Biochemist: The surface our antibody Fv covers spans a helix, neighbouring strands and loops of Prp, a ribosomal processing cysteine protease from Exiguobacterium.

The target sequence is: MIRVTVRRDETKSIRSVEVTGHANFAEPGSDLVCAGVSAIIFGAYNAVEVLAGQSLLVEMADKTEGGYFYVETYPDLSPEDMTRTQLLLEGMIVQLDTVAQSYGDYIQIEQ

The starting Fv is: VH: EVQLLESGGGLVQPGGSLRLSCAASGFTVSNAVLSWVRQAPGKGLEWVSAINFIFGKIYYADSVKGRFTISRDNSKNTLYLQMNSLRAEDTAVYYCAKRRRRTAYWGQGTLVTVSS VL: DIQMTQSPSSLSASVGDRVTITCRASQSTSQTLNWYQQKPGKAPKLLIYAASSLQSGVPSRFSGSGSGTDFTLTISSLQPEDFATYYCQQNGAFGRLTFGQGTKVEIK

Folding the sequences together gives this model.
């Protein structure tokens, strides 16, 4: 099970996104979900860099129990940079939710 | 425990080449954002190059573009900096660094001296 | 590229003094500014990230403030172990790091 945890501040702006676990490759469709999730999160990180000029704080580590990806927004962005960053990250969440609607046994999103 | 160990520094003549290594333990280099940062004697810190785990993207400071090449060997869990066409102004202690959320881990540094 | 200018370049202070170091970015950077401490022969140590957030294990006498182009590191009561060089640092795209020229804090 892939778990996506979105943390927001009091204004509902995204402050961090954490992705843990991975789909079971022995089950049909699990490879597709892992590949799709990876493309969405890496693509979104790159889009924030290219389109919003933000090198978000990012980490990935191997854990014995599964994968780990973490991204965090900076709290002191200009209104323009924050707006662009938030739109691109909200887009990432929408794309992950689209996958979760079709593959709910493999991915869940917590907000 | 995250550890970074730089090696390969030494004395080299202008125009020469040197390859620095950064042996990593406690994490996988292919899953990290890794950087080289240098400090000339009595001077401040200067970023040199970085490699990101996301798509393996590579970046260089303007002062080293075309002369330095960052790379990694995942099988040896090691980051490299190939330095060519060295100049006196490249004399510095070279650090490798790994980003971790709000912090960075730094190695101990290795000294490169470019002198006739 | 963003240039970082620290002020002052050096200062002399006594134990117990309040020390203030400023950093100015050449462009408005809503991006996170960090502060590092470096002692001779040692690698830099992160003190403050995101302009004002204290790194774990760093004494509470260190604080950061500011936004936009102007940032400040404050040491509320200087201790003997605080004599070092301090750098502001701004994160850029893909691990690009821009550093100020440094501020050396010396014993008066």
């Amino acid at each position: 099970m892939i778990r996506v945890t979105v943390r927001r501040d009091e204004t509902k702006s995204i402050r961090s996104v954490e992705v843990t676990g991975h789909a079971n490759f022995a089950e049909p469709g699990s490879d597709l979900v892992c590949a799709g999730v990876s493309a969405i999160i890496f693509g979104a990180y790159n889009a924030v860099e290219v389109l919003a000029g933000q090198s978000l704080l990012v980490e990935m580590a191997d854990k014995t129990e599964g994968g780990y990806f973490y991204v965090e927004t900076y709290p002191d962005l200009s209104p323009e940079d924050m707006t662009r960053t938030q739109l691109l990250l909200e887009g990432m969440i929408v794309q992950l939710d689209t996958v979760a609607q079709s593959y709910g046994d493999y991915i869940q999103i917590e907000q | 425990e995250v550890q970074l160990l730089e090696s390969g520094g030494g004395l080299v003549q202008p125009g020469g080449s040197l390859r620095l290594s950064c042996a990593a333990s406690g994490f996988t280099v292919s899953n990290a954002v890794l950087s080289w940062v240098r400090q000339a004697p009595g001077k401040g810190l200067e970023w040199v190059s970085a490699i990101n785990f996301i798509f393996g993207k590579i970046y260089y400071a303007d002062s080293v573009k075309g002369r330095f090449t960052i790379s990694r060997d995942n099988s040896k869990n090691t980051l490299y900096l190939q330095m060519n066409s060295l100049r006196a102004e490249d004399t510095a202690v070279y650090y490798c660094a790994k980003r971790r959320r709000r912090t960075a881990y730094w190695g101990q540094g290795t000294l490169v001296t470019v002198s006739s | 590229d963003i240039q970082m200018t620290q002020s002052p370049s050096s200062l002399s202070a006594s134990v117990g003094d309040r020390v203030t170091i400023t950093c100015r970015a050449s462009q408005s950077t809503s991006q996170t500014l960090n502060w590092y401490q470096q002692k001779p022969g040692k690698a830099p140590k992160l003190l403050i990230y995101a302009a004002s957030s204290l790194q774990s294990g760093v004494p509470s006498r260190f604080s950061g403030s500011g936004s936009g182009t102007d940032f400040t590191l404050t040491i509320s009561s200087l201790q003997p172990e605080d004599f070092a060089t301090y750098y502001c640092q701004q994160n850029g795209a893909f691990g690009r790091l821009t550093f100020g020229q440094g501020t050396k804090v010396e014993i008066k």

Structural biologist: H: and L: mark the binder's heavy and light chains, each numbered sequentially; unprefixed residues belong to the target. H:Phe53, H:Ile54 and H:Phe55 gather around Phe42, while arginines in CDR-H3 meet the acidic Glu59 and Glu72. All structures and outcomes here are model predictions, and experiments might disagree. The best design so far serves as the template.

Biochemist: Take H:Phe55 to Ile, L:Thr32 to Ser, L:Asn91 to Gln and L:Ala93 to Pro. Is that stronger or weaker than the template?

Structural biologist: Much weaker, by prediction, so the template stays. No reliable complex emerges, leaving the new contacts unknown. Removing the CDR-H2 ring that lies against Phe42 may hurt, as may proline constraining CDR-L3.

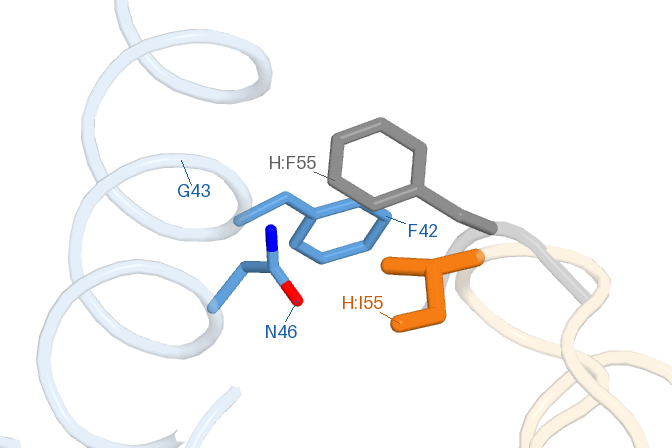
H:Phe55 to Ile near Phe42, Gly43 and Asn46, with the old side chain gray, the new orange and target residues blue. Here and below, any dashes link polar atoms that lie close in one sampled model; the discussion ignores those that don't recur across predictions.

Biochemist: Do H:Phe55 to Ser, H:Lys57 to Asn, L:Thr29 to Val and L:Thr32 to Ile make a weaker or stronger partner?

Structural biologist: Far weaker, the model suggests, and the edits are dropped. The binder cannot be placed reliably. H:Lys57 normally hydrogen-bonds to Asn46 and forms a salt bridge with Glu49, which neutral asparagine cannot reproduce. The ring against Phe42 is also missing again.

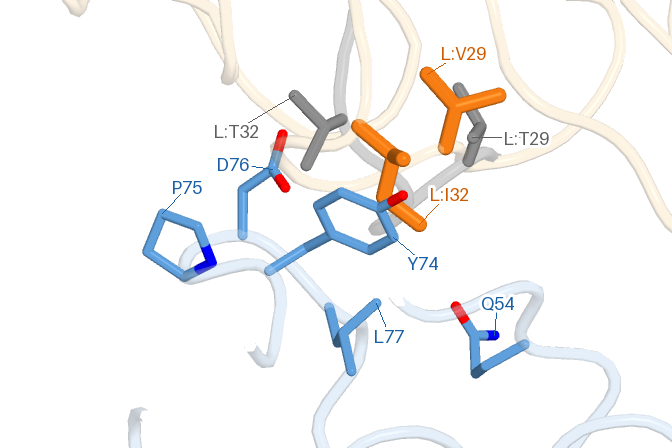
L:Thr32 to Ile and L:Thr29 to Val near Gln54, Tyr74 and Asp76.

Biochemist: Is combining H:Arg99 to Gln, H:Arg100 to Ala, L:Thr29 to Arg and L:Thr32 to Ser an upgrade?

Structural biologist: Yes, a predicted upgrade, and it becomes the template. In CDR-L1, where threonine only grazed Asp76, L:Arg29 reaches the acidic Asp81, and L:Ser32 still rests on Tyr74. H:Gln99 makes no lasting contact. CDR-H3 loses its salt bridges to Glu59 and Glu72, though H:Arg101 gains a backbone hydrogen bond to Glu59. Those bridges seem dispensable here, but no edit can be credited alone.

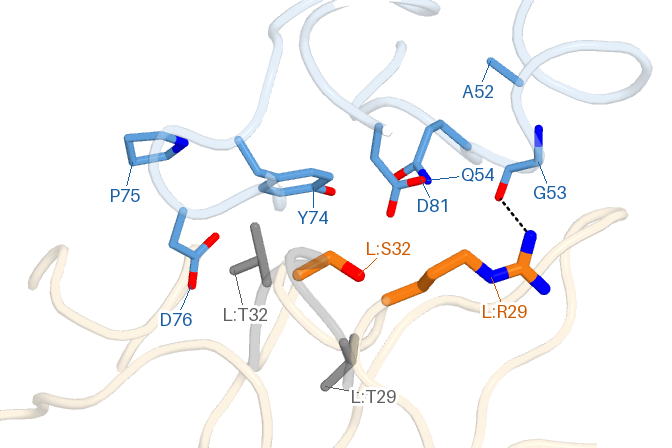
L:Thr29 to Arg and L:Thr32 to Ser near Tyr74, Asp76 and Asp81.

Biochemist: With L:Ser32 to Ala, L:Asn91 to Ser, L:Ala93 to Asp and L:Phe94 to Trp, is affinity gained or lost?

Structural biologist: Predicted affinity falls sharply, and we keep the template. The docking is too uncertain to read. The aspartate might be repelled by nearby Glu49, and tryptophan could crowd the spot where L:Phe94 makes backbone hydrogen bonds to Glu49 and Ser55.

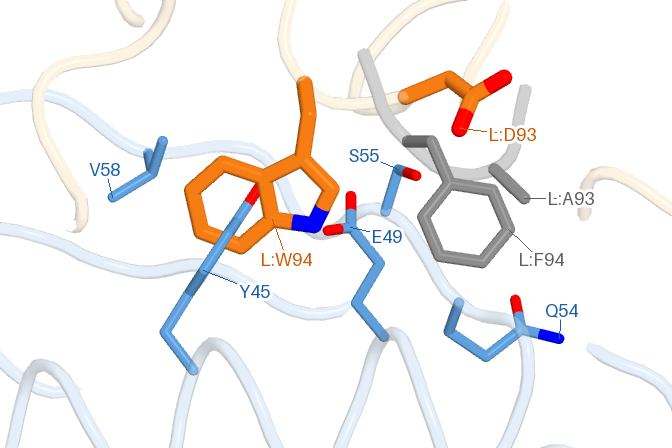
L:Phe94 to Trp and L:Ala93 to Asp near Tyr45, Glu49 and Ser55.

Biochemist: Do H:Asn31 to Asp, L:Gln31 to Arg, L:Asn91 to Ile and L:Gly95 to Ser give a better predicted binder?

Structural biologist: No, predicted worse, so they are set aside. The Fv binds in a different orientation. L:Arg31 pairs with Glu18 and Glu59, far from the glutamine's light contact with Gln54 and Leu77. H:Asp31 trades Met60 and Asp62 for Lys63, L:Ile91 skims Leu57, and L:Ser95 has no steady partner. New salt bridges need not improve the whole interface.

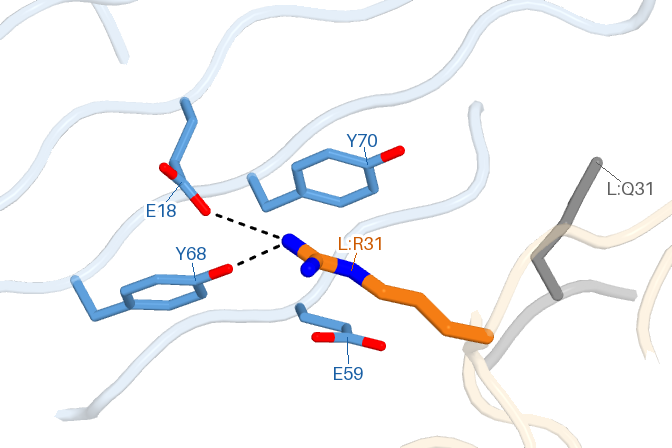
L:Gln31 to Arg with Glu18, Glu59, Tyr68 and Tyr70.

Biochemist: Which describes H:Arg101 to Phe with L:Ser32 to Phe, a stronger binder or a weaker one?

Structural biologist: A much weaker one in the model, with no trustworthy placement, so the template stands. H:Arg101 lies against Tyr70 and hydrogen-bonds to it and Tyr68. Phenylalanine offers neither charge nor side-chain hydrogen bonds, and a ring at L:32 may crowd Tyr74.

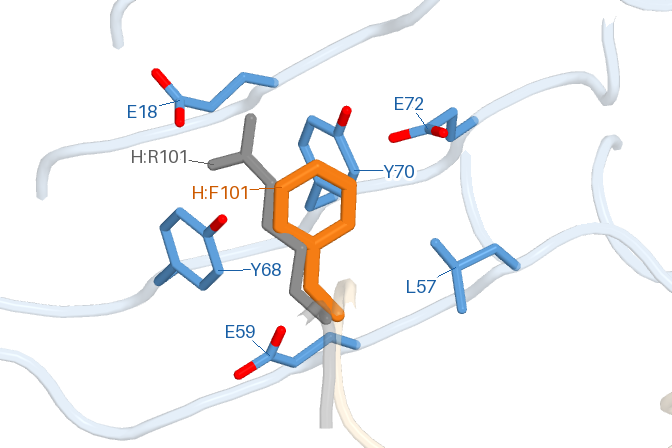
H:Arg101 to Phe near Glu59, Tyr68, Tyr70 and Glu72.

Biochemist: Is the partner weaker or stronger with H:Ala100 to Arg, L:Ala51 to Arg, L:Gly92 to Gln and L:Phe94 to His?

Structural biologist: Far weaker, it appears from the prediction, and nothing is kept. No convincing complex forms, although H:Arg100 bridged to Glu59 in the starting design. Suspicion falls partly on CDR-L3, where L:Gly92 hydrogen-bonds to Ser55 through its backbone and a side chain may not fit.

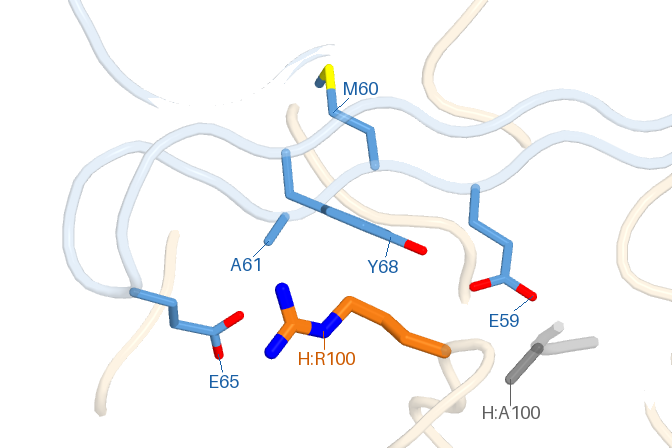
H:Ala100 to Arg near Glu59, Met60 and Tyr68.

Biochemist: Would H:Val33 to Thr, H:Tyr59 to Trp, H:Arg101 to Lys and L:Gly92 to Thr be an upgrade?

Structural biologist: No, a steep predicted downgrade, leaving the template unchanged. The binding mode is unresolved. The edits remove the H:Tyr59 hydroxyl, which probably supplies its hydrogen bond to Glu49, and replace L:Gly92 again. Lysine keeps the charge at H:101 but lacks arginine's flat, hydrogen-bonding head.

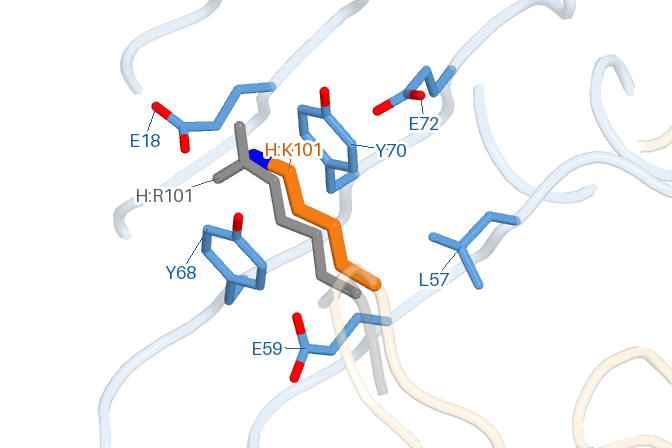
H:Arg101 to Lys near Glu59, Tyr68, Tyr70 and Glu72.

Biochemist: Do L:Leu33 to Arg and L:Ala93 to Val gain or lose affinity?

Structural biologist: They gain predicted affinity, giving a new template. The leucine had no steady target contact, whereas L:Arg33 forms a salt bridge with Asp76. L:Val93 settles against Gly53, where a missing side chain presumably leaves room; alanine only brushed Glu49 and Ser55. Either edit could outweigh the costs: H:Arg101 loses its backbone bond to Glu59 and nears the like-charged Arg7.

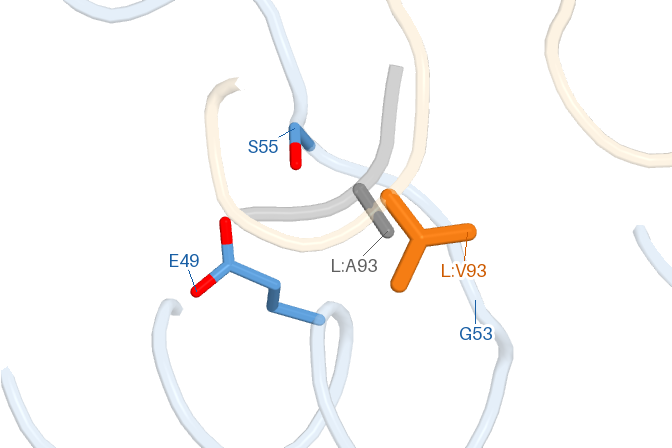
L:Ala93 to Val near Glu49, Gly53 and Ser55.

Biochemist: Is a design with H:Ser30 to Ala, H:Arg101 to Glu, L:Arg29 to Thr and L:Gln31 to Ile predicted to bind better?

Structural biologist: No, predicted far worse, and it is discarded without a dependable structure. Glutamate might suit Arg7, but it also sits near Glu59 and Glu72, so repulsion is plausible. Threonine cannot replace L:Arg29's salt bridge to Asp81, and L:Gln31's contacts with Tyr74 and Leu77 may suffer too.

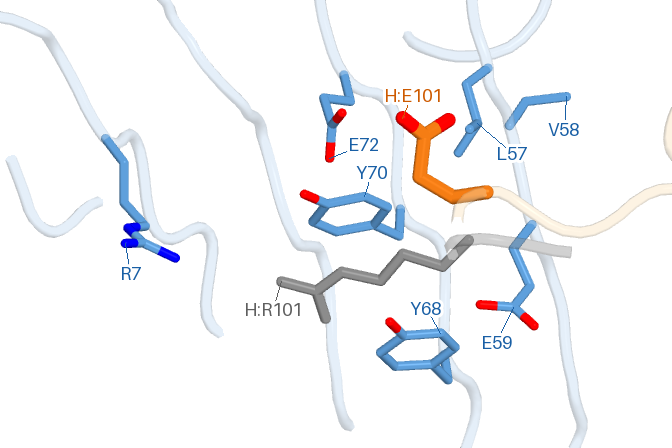
H:Arg101 to Glu near Arg7, Glu59, Tyr70 and Glu72.

Biochemist: How about H:Ser30 to Val with L:Gly95 to Tyr, stronger or weaker?

Structural biologist: Weaker, as computed, so the template holds. H:Val30 loses a faint contact with Met60. L:Tyr95 hydrogen-bonds to Tyr45 and leans on Ser55 and Val58, but glycine's backbone bond to Ser55 disappears. The Fv shifts, and the L:Arg29 bridge to Asp81 breaks. Accommodating the ring may cost more than it earns.

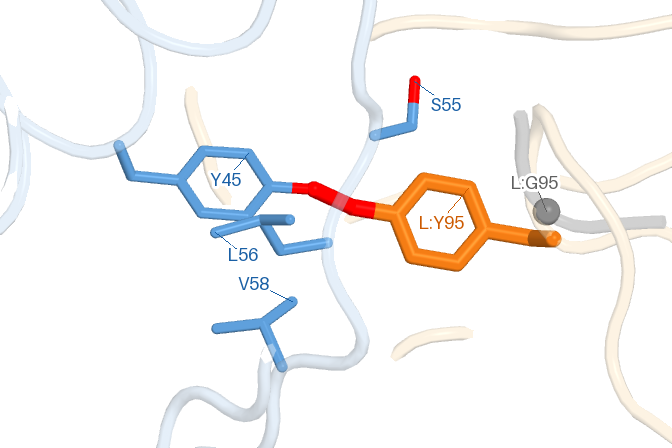
L:Gly95 to Tyr with Tyr45, Ser55 and Val58.

Biochemist: Do H:Val29 to Ile, H:Gly56 to Asn, L:Phe94 to Tyr and L:Leu97 to Trp make a weaker or stronger partner?

Structural biologist: Stronger, the prediction says, and this becomes the template. Of these, only L:Tyr94 steadily touches the target, exchanging phenylalanine's contacts at Glu49 and Ser55 for packing and a backbone hydrogen bond at Gly53. Elsewhere, H:Asn52 bonds to Tyr45, L:Gly92 pairs with the Ser55 backbone, and H:Arg101 leaves Arg7 and regains Glu59. The other edits might help shape the loops, but contacts cannot establish that.

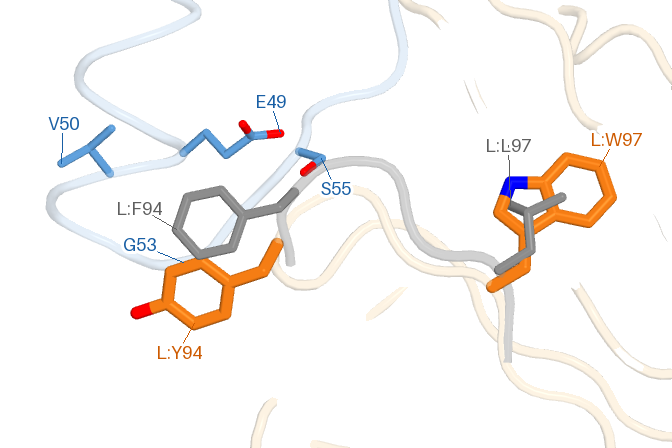
L:Phe94 to Tyr and L:Leu97 to Trp, with Glu49, Gly53 and Ser55.

Biochemist: Do H:Lys57 to Leu, L:Ser30 to Leu, L:Gly92 to Thr and L:Tyr94 to Ser amount to an upgrade?

Structural biologist: No, a large predicted downgrade, and none is retained. The model finds no convincing fit. Leucine cannot supply H:Lys57's polar links to Asn46 and Glu49, while the CDR-L3 edits alter the residues holding Gly53 and Ser55. Any of these could contribute.

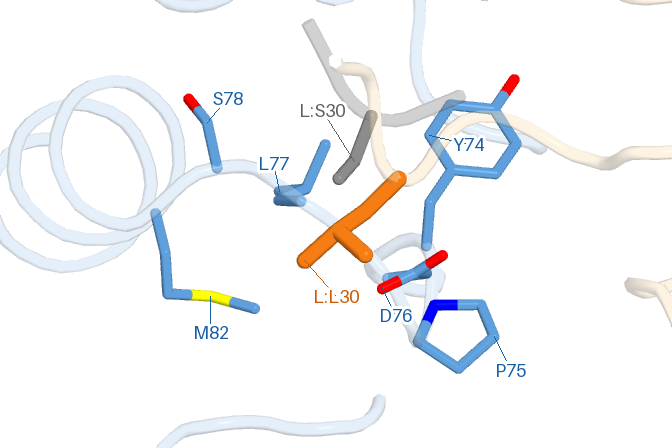
L:Ser30 to Leu near Tyr74, Asp76 and Leu77.

Biochemist: Is affinity gained or lost with H:Asn52 to Gly, H:Tyr59 to Glu, L:Gly92 to Phe and L:Gly95 to Asp?

Structural biologist: Much is lost in the prediction, so we stay with the template. Its replacement would have no credible docked structure. H:Asn52's partner Tyr45 is left without that side chain, and glutamate at H:59 would face Glu49, charge against like charge. Both glycines bonding to Ser55 also acquire side chains, possibly obstructing that close approach.

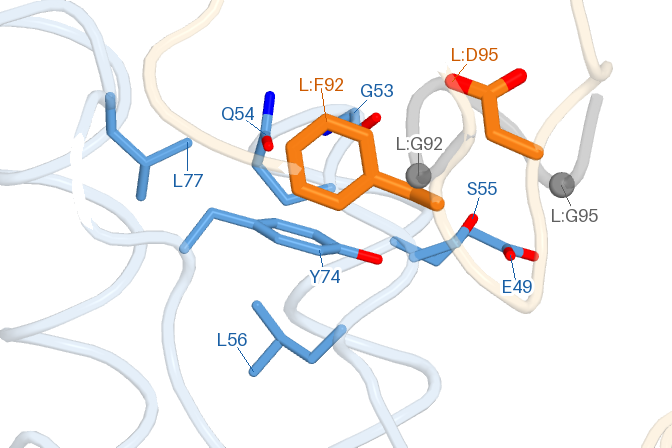
L:Gly92 to Phe and L:Gly95 to Asp near Glu49, Gly53 and Ser55.

Biochemist: Do H:Arg101 to Lys, L:Arg29 to Ser, L:Ser32 to Leu and L:Arg33 to Tyr yield the better predicted binder?

Structural biologist: No, predicted worse, and the template remains. H:Lys101 keeps the Glu59 backbone bond and Tyr70 packing, but loses the Glu72 salt bridge and Tyr70 hydrogen bond. L:Ser29 lets go of Ala52 and Asp81, and L:Tyr33 drops an already faint contact with Asp76. L:Leu32 adds contact with Leu57, apparently too little to compensate.

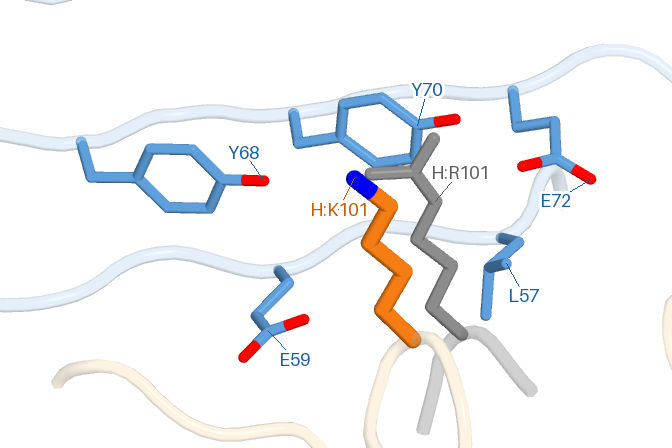
H:Arg101 to Lys with Leu57, Glu59, Tyr70 and Glu72.

Biochemist: Which design comes out best overall?

Structural biologist: The one that introduces L:Tyr94, predicted to bind far better than the start, with a confidently modelled interface. It carries H:Ile29, H:Asn56, H:Gln99, H:Ala100, L:Arg29, L:Ser32, L:Arg33, L:Val93, L:Tyr94 and L:Trp97.

Its sequence is: VH: EVQLLESGGGLVQPGGSLRLSCAASGFTISNAVLSWVRQAPGKGLEWVSAINFIFNKIYYADSVKGRFTISRDNSKNTLYLQMNSLRAEDTAVYYCAKQARRTAYWGQGTLVTVSS VL: DIQMTQSPSSLSASVGDRVTITCRASQSRSQSRNWYQQKPGKAPKLLIYAASSLQSGVPSRFSGSGSGTDFTLTISSLQPEDFATYYCQQNGVYGRWTFGQGTKVEIK

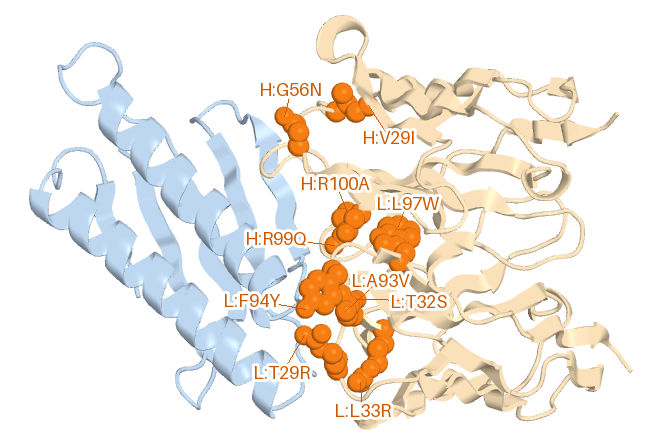
The whole final complex, with the target pale blue, the binder pale orange and side chains differing from the start as orange spheres.

Biochemist: So what does this target want from a binder?

Structural biologist: The predictions favor hydrophobic H:Phe53, H:Ile54 and H:Phe55 around Phe42, with H:Asn52 bonding to Tyr45 and H:Lys57 and H:Tyr59 engaging Glu49. They favor arginine at H:101, against Tyr70 and Glu72, and at L:29, facing Asp81. Serine suits L:32 beside Tyr74. CDR-L3 does best with glycines at L:92 and L:95, bonding to Ser55, and tyrosine at L:94, against Gly53.

They disfavor replacing those glycines, stripping the charge from H:57, or placing acidic residues near the target's glutamates. Because the edits always come in groups, these preferences remain inferences rather than isolated effects.